The target was the anti-sigma F factor of Clostridium botulinum: MYENKMNLEFVSKSQNEAFARVAVAAFIAQLDPTIDEISDVKTAVSEAVTNSIIHGYENKEDGIIKIEVEICDGEVTIEITDNGKGIEDIPKVMEPLYTSRPDLERSGMGFTVMETFMDGLLVESEKEKGTRVRMKKKFNILS

The starting binder was this nanobody, numbered sequentially along its chain: DVQLQASGGGSVQAGGSLRLSCVASQNIEDFIILGWYRQVPGSQRERVALIHEGDLFYAGSVEGRFTISRDNAKNSIYLQMNNLKPEDSAVYYCRAANGGTYWGQGTQVTVSS

The predicted pose of the binder on its target:
């Protein structure tokens, strides 16, 4: 059973989006992922961090963004948390968010992109309390 | 409601080629994800090729052999499949997404050795 964990915290400056996606990619490199697997994760992390910067903190540069990455037996779980303005009326039951809230994509939230490149997506949010995005991806183990 | 109509599947021997087409009922420029997926019975639908913001993404198993493209004037998405292998046999589904996700009904590709 292989387990590892990393935590990363930075302010909501737009420059930190590129740092965040590279840091997460470097951490998961220990799984010997394919180029496609790395690209998928970088794309999804970029969308989630951008959401926190632009929509959560409305381009204010003093908000805090936290990323937790957990590896367990070839599955990576990535959580990205902000304390920004949050999203109203997120359904409590587990269903694809893009199906229940298509209006969020028209506001530029990028959840369809995250769902497309990762194997799972869960969004937890309340207005004025921030947002937590959890993404999962199962990596192919090289033989 | 968006309708996607996939076509171009069929039977071909290993090493052969097929071109899949998917016609949308509305402007495909309205979608942020356009792509092709495939499914073998008993397995989950897997991503084959995508277009997102002008970038092309391919599954490693098809890179170099498959090419995804679009024709905005015809509201169409294509998948050119070259050097086909028996493991490429599946039902192929086109997808268009922006907020909601829309799927074509699928087209069967069968590659014999």
């Amino acid at each position: 059973m292989y387990e590892n964990k990393m935590n990363l915290e930075f302010v909501s400056k737009s420059q930190n989006e590129a740092f965040a996606r590279v840091a997460v990619a470097a951490f998961i490199a220990q799984l010997d992922p394919t180029i496609d697997e790395i690209s998928d994760v970088k794309t999804a992390v970029s969308e989630a961090v951008t959401n926190s910067i632009i929509h959560g903190y409305e381009n204010k540069e003093d908000g805090i963004i936290k990323i937790e990455v957990e590896i367990c037996d070839g599955e990576v779980t990535i959580e990205i948390t902000d304390n920004g303005k949050g999203i109203e009326d997120i359904p409590k039951v587990m269903e694809p968010l893009y199906t229940s809230r298509p209006d969020l994509e028209r506001s530029g939230m990028g959840f369809t992109v995250m769902e497309t490149f990762m194997d799972g997506l869960l969004v937890e949010s309340e207005k004025e309390k921030g947002t937590r995005v959890r993404m999962k991806k199962k990596f192919n183990i090289l033989s | 409601d968006v309708q996607l109509q996939a076509s171009g599947g069929g039977s071909v021997q290993a090493g052969g080629s097929l071109r899949l087409s998917c016609v949308a009922s509305q402007n495909i420029e309205d979608f942020i994800i356009l792509g092709w997926y495939r499914q073998v019975p008993g397995s989950q639908r897997e991503r084959v090729a995508l277009i997102h913001e002008g970038d092309l993404f391919y599954a490693g198993s098809v890179e170099g052999r498959f090419t995804i493209s679009r024709d905005n004037a015809k509201n169409s998405i294509y998948l050119q499949m070259n050097n086909l292998k028996p493991e490429d046999s599946a039902v192929y589904y086109c997808r268009a997404a922006n907020g909601g996700t829309y799927w074509g009904q699928g087209t069967q590709v069968t590659v014999s050795s």

Every structure and binding outcome described here was predicted by computer, and none was measured.

## Mutant 1: positions 58 and 101

Swapping Y to Q at position 58 and T to R at position 101 weakened predicted binding relative to the starting design, the first template. The binder's Y58, in CDR2, had grazed target D36, while its T101, in CDR3, had rested against target Y98. The mutant could not be placed reliably. A long, charged arginine may have fitted poorly, though either swap could have been responsible.

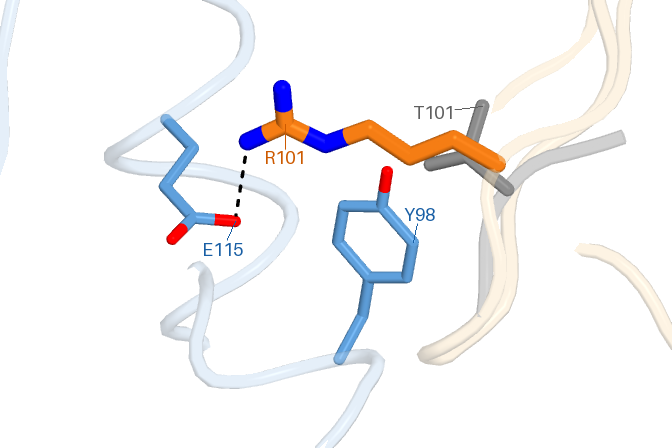
T to R at position 101 near target Y98 and E115, with the old side chain gray, the new one orange and target residues blue. Here and below, any dashes link polar atoms that lie close in one sampled model; only those that persist from model to model count as bonds in the text.

## Mutant 2: positions 99 and 101

In terms of predicted binding, G to H at position 99 with T to L at position 101 was a step backward. The template's G99 had hydrogen-bonded through its backbone to target T112, and its T101 had leaned on target Y98. No dependable complex emerged, perhaps because the larger side chains disturbed how CDR3 lay.

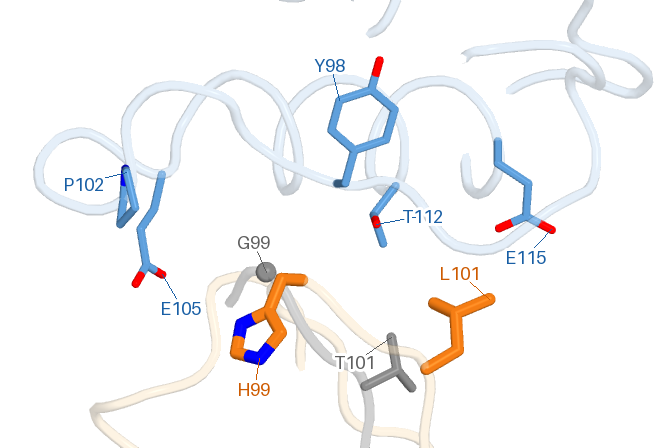
G to H at position 99 and T to L at position 101, near target Y98, P102 and T112.

## Mutant 3: positions 32 and 98

Given I to Y at position 32 and N to H at position 98, the model expected greatly diminished binding. The binder's I32, in CDR1, had only brushed target E105, T112 and V113, and its N98 had just reached E105. The mutant found no convincing placement, possibly because there was little room for a tyrosine ring.

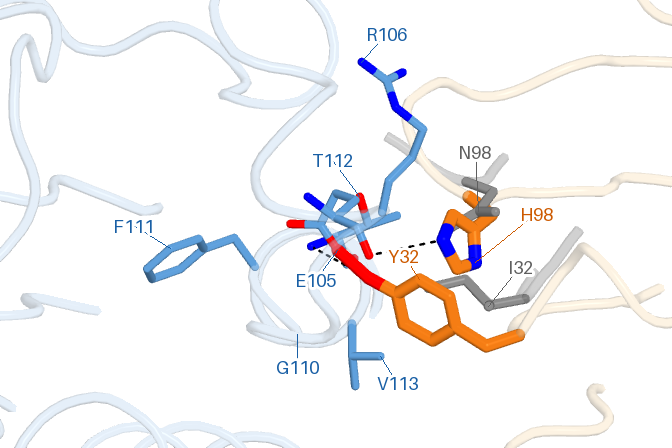
I to Y at position 32 and N to H at position 98, near target E105, T112 and V113.

## Mutant 4: positions 32 and 100

The predicted effect on affinity of I to V at position 32 and G to F at position 100 was beneficial. The smaller valine settled against target T112 and V113, and the binder's H52 gained a hydrogen bond to target E47. Its F100 made no lasting contact, where glycine had skimmed target Y98 and P102. Valine may have allowed a closer approach, but neither swap was tested alone. Both went into the new template.

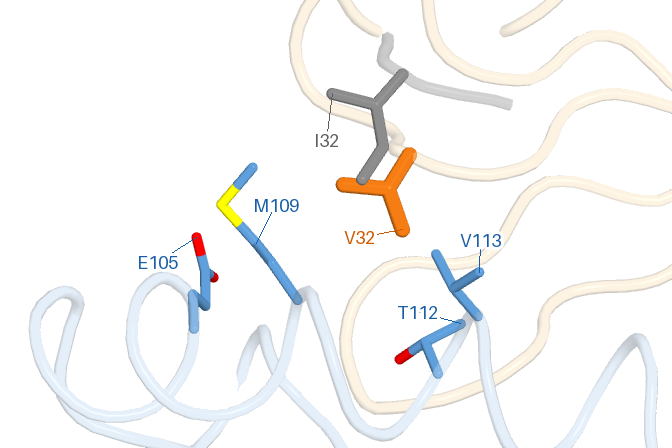
I to V at position 32, near target M109, T112 and V113.

## Mutant 5: positions 33 and 99

Swapping I to P at position 33 and G to S at position 99 sharply weakened predicted binding. The binder's I33 had nestled against target T116 and F117, and its G99 backbone had bonded to target T112. The mutant's placement was uncertain. Proline restricts the backbone and lacks an amide hydrogen, so it may have distorted the end of CDR1.

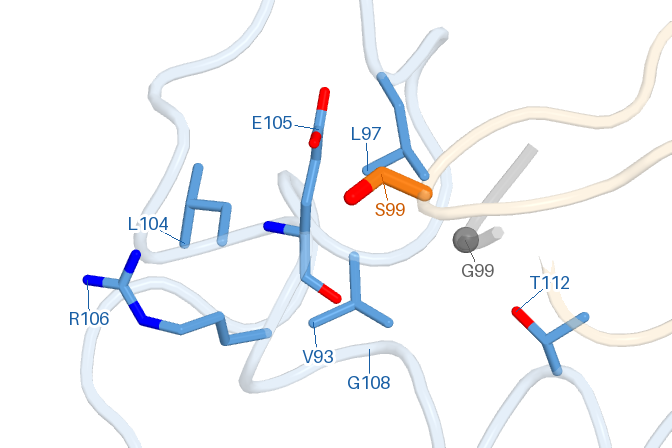
G to S at position 99, laid onto the template's pose, near target E105, G108 and T112.

## Mutant 6: positions 32 and 33

For modelled binding, V to L at position 32 with I to L at position 33 was a large step backward. The original pair had covered target T112, V113, T116 and F117, but the leucine version could not be positioned with confidence. Leucine is also hydrophobic but branches farther from the backbone, which suggested that shape mattered here.

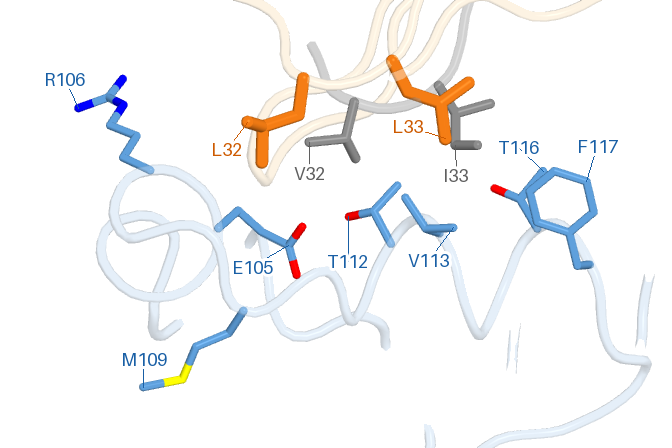
V to L at position 32 and I to L at position 33, near target T112, V113, T116 and F117.

## Mutant 7: positions 33 and 102

Given I to L at position 33 and Y to I at position 102, the model expected much poorer binding. Leucine kept target T116 but traded F117 for V113, and the binder's V32 lost its hold on target T112 and V113. Binder position 102 had no consistent contact before or after. That pointed toward leucine unsettling CDR1, without excluding an indirect effect of the other swap.

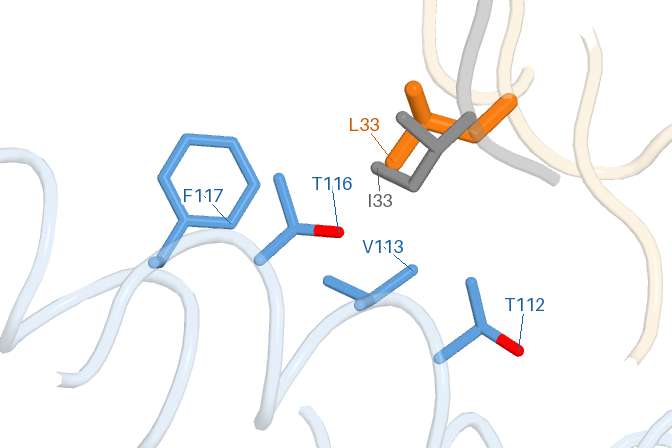
I to L at position 33, near target V113, T116 and F117.

## Mutant 8: positions 58 and 100

No real effect on affinity was expected from Y to F at position 58 and F to E at position 100. Without its hydroxyl, the ring at 58 still just grazed target D36. Glutamate lay against target P102, where phenylalanine had lacked a stable partner, but the added contact brought no evident benefit. The template was kept.

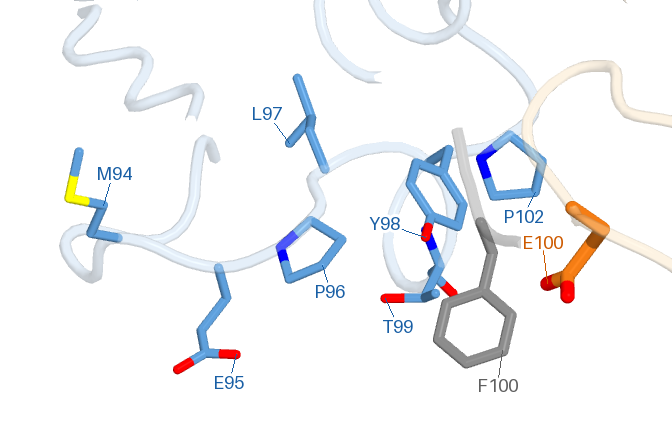
F to E at position 100, near target P96, Y98 and P102.

## Mutant 9: positions 33 and 98

Swapping I to V at position 33 and N to R at position 98 weakened computed binding. Valine, one carbon smaller, held on to target T116 but no longer reached F117. Arginine pressed against target E105, which asparagine had only brushed. The lost hydrophobic contact plausibly outweighed anything arginine added.

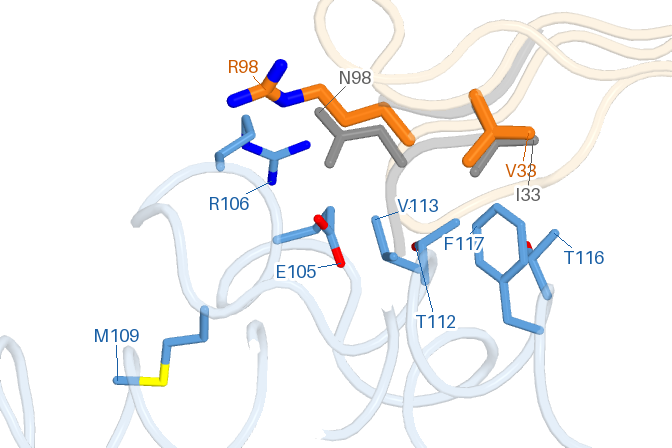
I to V at position 33 and N to R at position 98, near target E105, T116 and F117.

## Mutant 10: positions 58 and 98

In terms of predicted binding, Y to P at position 58 with N to H at position 98 was neither a gain nor a loss. Proline, like tyrosine, hardly met target D36. Histidine lay against target E105 and hydrogen-bonded to its backbone, yet the template stood. Tolerance of histidine here made tyrosine at 32 the likelier problem in mutant 3.

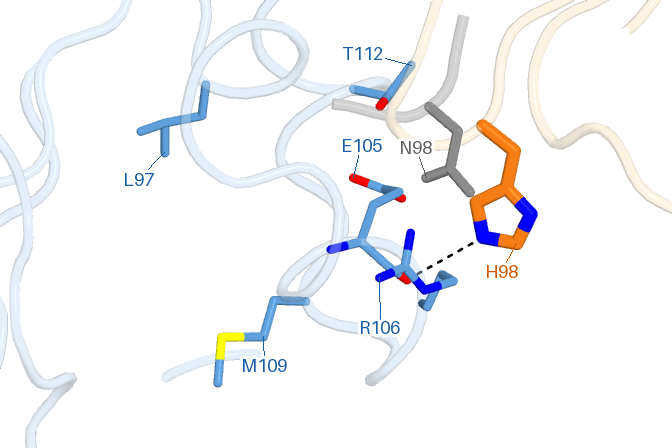
N to H at position 98, near target E105, M109 and T112.

## Mutant 11: positions 59 and 99

Given A to G at position 59 and G to T at position 99, the model expected improved binding. Threonine gave up glycine's backbone bond to target T112 and tucked against target G108 and M109. The binder's N98 took over the backbone bond to T112 and also met M109, while position 59 lost a faint touch on target D36.

Elsewhere, binder V32 left target T112, binder R47 left target F117, and binder H52 lost its bond to target E47. A better-seated CDR3 probably outweighed these losses, although the swaps were not separated. Both were carried into the new template.

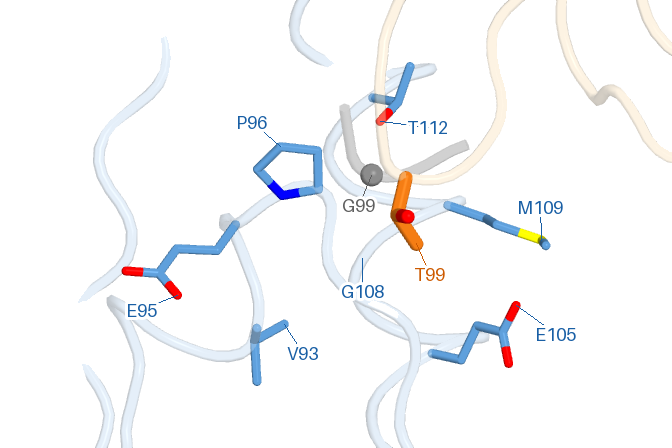
G to T at position 99, near target G108, M109 and T112.

## Mutant 12: positions 52 and 98

The predicted effect on affinity of H to N at position 52 and N to Q at position 98 was strongly detrimental. Asparagine kept target F117 but lost V113, and glutamine kept the backbone bond to target T112 but lost M109. The binder's V32, T99 and F100 also slipped off target M109, G108 and P96, respectively. New contacts from binder R47 to target F117 and binder T99 to target P102 apparently could not compensate.

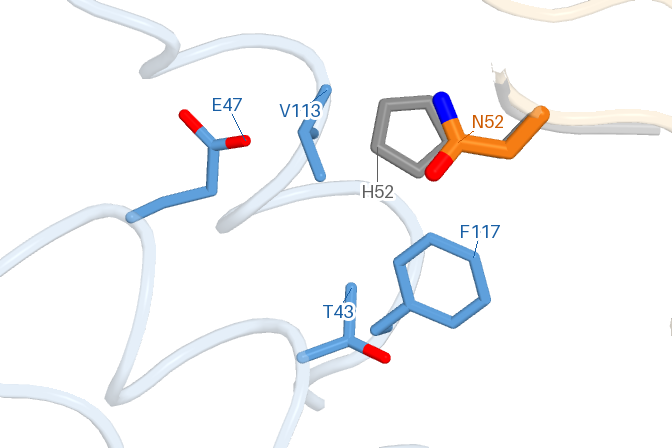
H to N at position 52, near target V113 and F117.

## Mutant 13: positions 99 and 100

Swapping T to G at position 99 and F to G at position 100 greatly weakened predicted binding. Binder G99 and V32 returned to target T112, but the packing against target P96, G108 and M109 disappeared, as did binder N98's backbone bond. Glycines offer no side chains to bury and may also have loosened the loop. Glycine at 59 remained, so it was not enough to sustain the earlier gain.

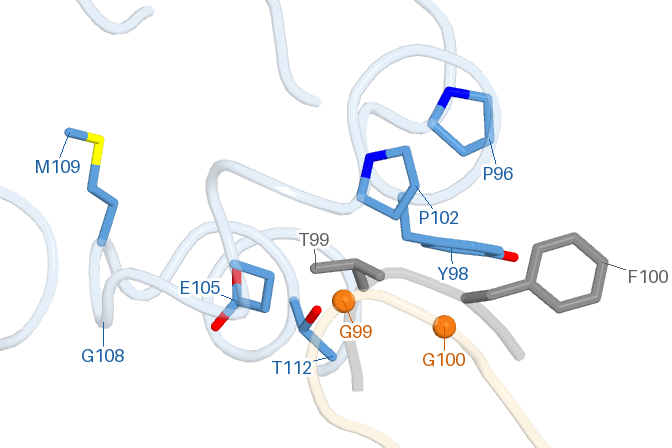
T to G at position 99 and F to G at position 100, near target P96, G108 and M109.

## Mutant 14: positions 52 and 100

For modelled binding, H to Y at position 52 with F to R at position 100 came out about level with the template. Tyrosine preserved the ring contacts with target V113 and F117, reached T43 and hydrogen-bonded to E47. Arginine rested on target P96, as phenylalanine had. The contacts did not explain why the additions brought no gain, and neither swap was kept.

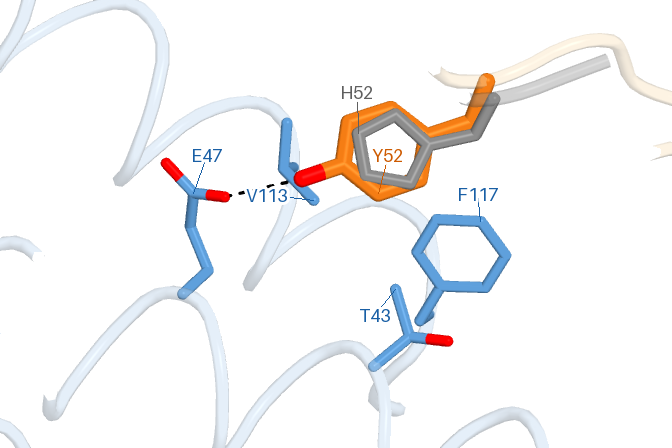
H to Y at position 52, near target T43, E47, V113 and F117.

## Mutant 15: positions 50 and 95

Given L to M at position 50 and R to Q at position 95, the model expected severely diminished binding. The binder's L50 had sat against target F117, and its R95 had hydrogen-bonded to target T116. The mutant yielded no trustworthy complex. Glutamine may have been too short for that bond, or flexible methionine a poorer partner for the ring.

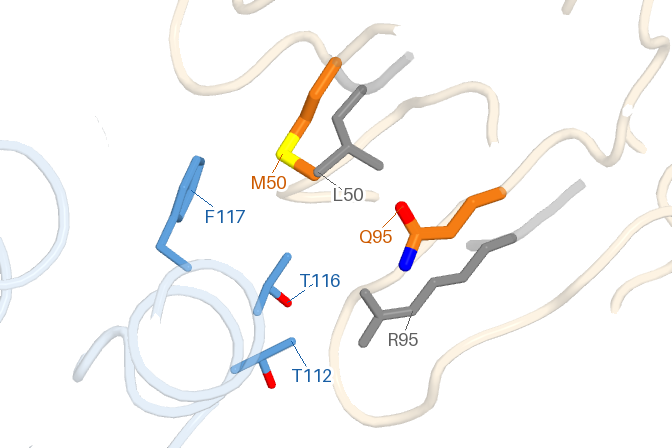
L to M at position 50 and R to Q at position 95, near target T116 and F117.

## Mutant 16: positions 30 and 100

Essentially no effect on affinity was expected from D to T at position 30 and F to I at position 100. Both residues at 30 merely skimmed target M109, and isoleucine took over the contact with target P96, which seemed to accept quite different side chains. The template stayed unchanged.

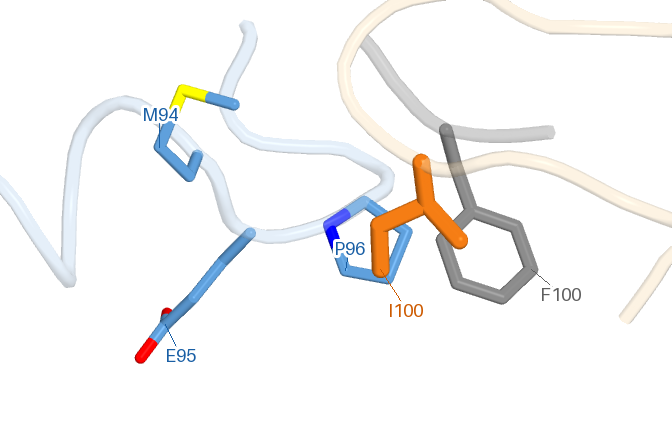
F to I at position 100, near target M94, E95 and P96.

## What the predictions favored

The best design was mutant 11, whose predicted binding was far better than the starting design's, with an interface modelled at moderate confidence. It carried I to V at position 32, A to G at position 59, G to T at position 99 and G to F at position 100.

Its sequence was: DVQLQASGGGSVQAGGSLRLSCVASQNIEDFVILGWYRQVPGSQRERVALIHEGDLFYGGSVEGRFTISRDNAKNSIYLQMNNLKPEDSAVYYCRAANTFTYWGQGTQVTVSS

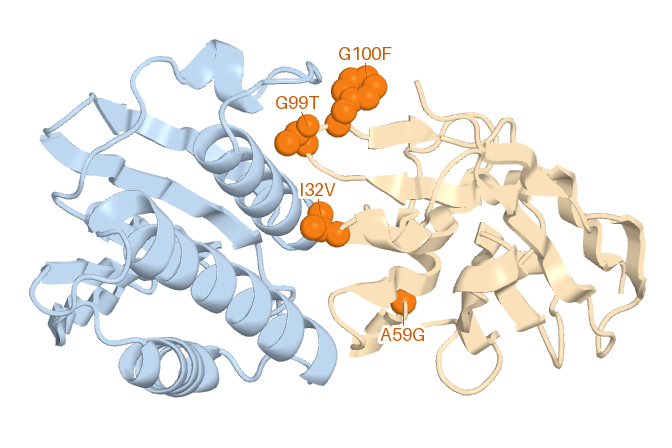
The final complex, with the target pale blue, the binder pale orange and side chains that differ from the start as orange spheres.

The predictions favored a close, largely hydrophobic fit along the target's helical stretch from G108 to F117. In the binder's CDR1, that meant valine at 32 and isoleucine at 33, both branched near the backbone. In CDR2, L50, F57 and a ring at 52, either histidine or tyrosine, gathered around target F117. Binder R95 hydrogen-bonded to target T116, and binder R47 formed a salt bridge with target D40, although R47 and F57 were never varied.

In CDR3, the favored arrangement put N98 against target M109 and T112, T99 against target G108 and M109, and a sizeable side chain at 100 against target P96. Phenylalanine, arginine and isoleucine all served there. Binder positions 30 and 58 lay at the margin and accepted some changes without benefit.

Because swaps always came in pairs, the warnings are inferences. The predictions argued against leucine or tyrosine at 32, replacing I33, shrinking the ring at 52, changing L50 and R95 together, replacing T101, and returning 99 and 100 to glycine. Extra hydrogen bonds did not reliably help, and the designs predicted to bind best kept their packing against target M109, V113 and F117.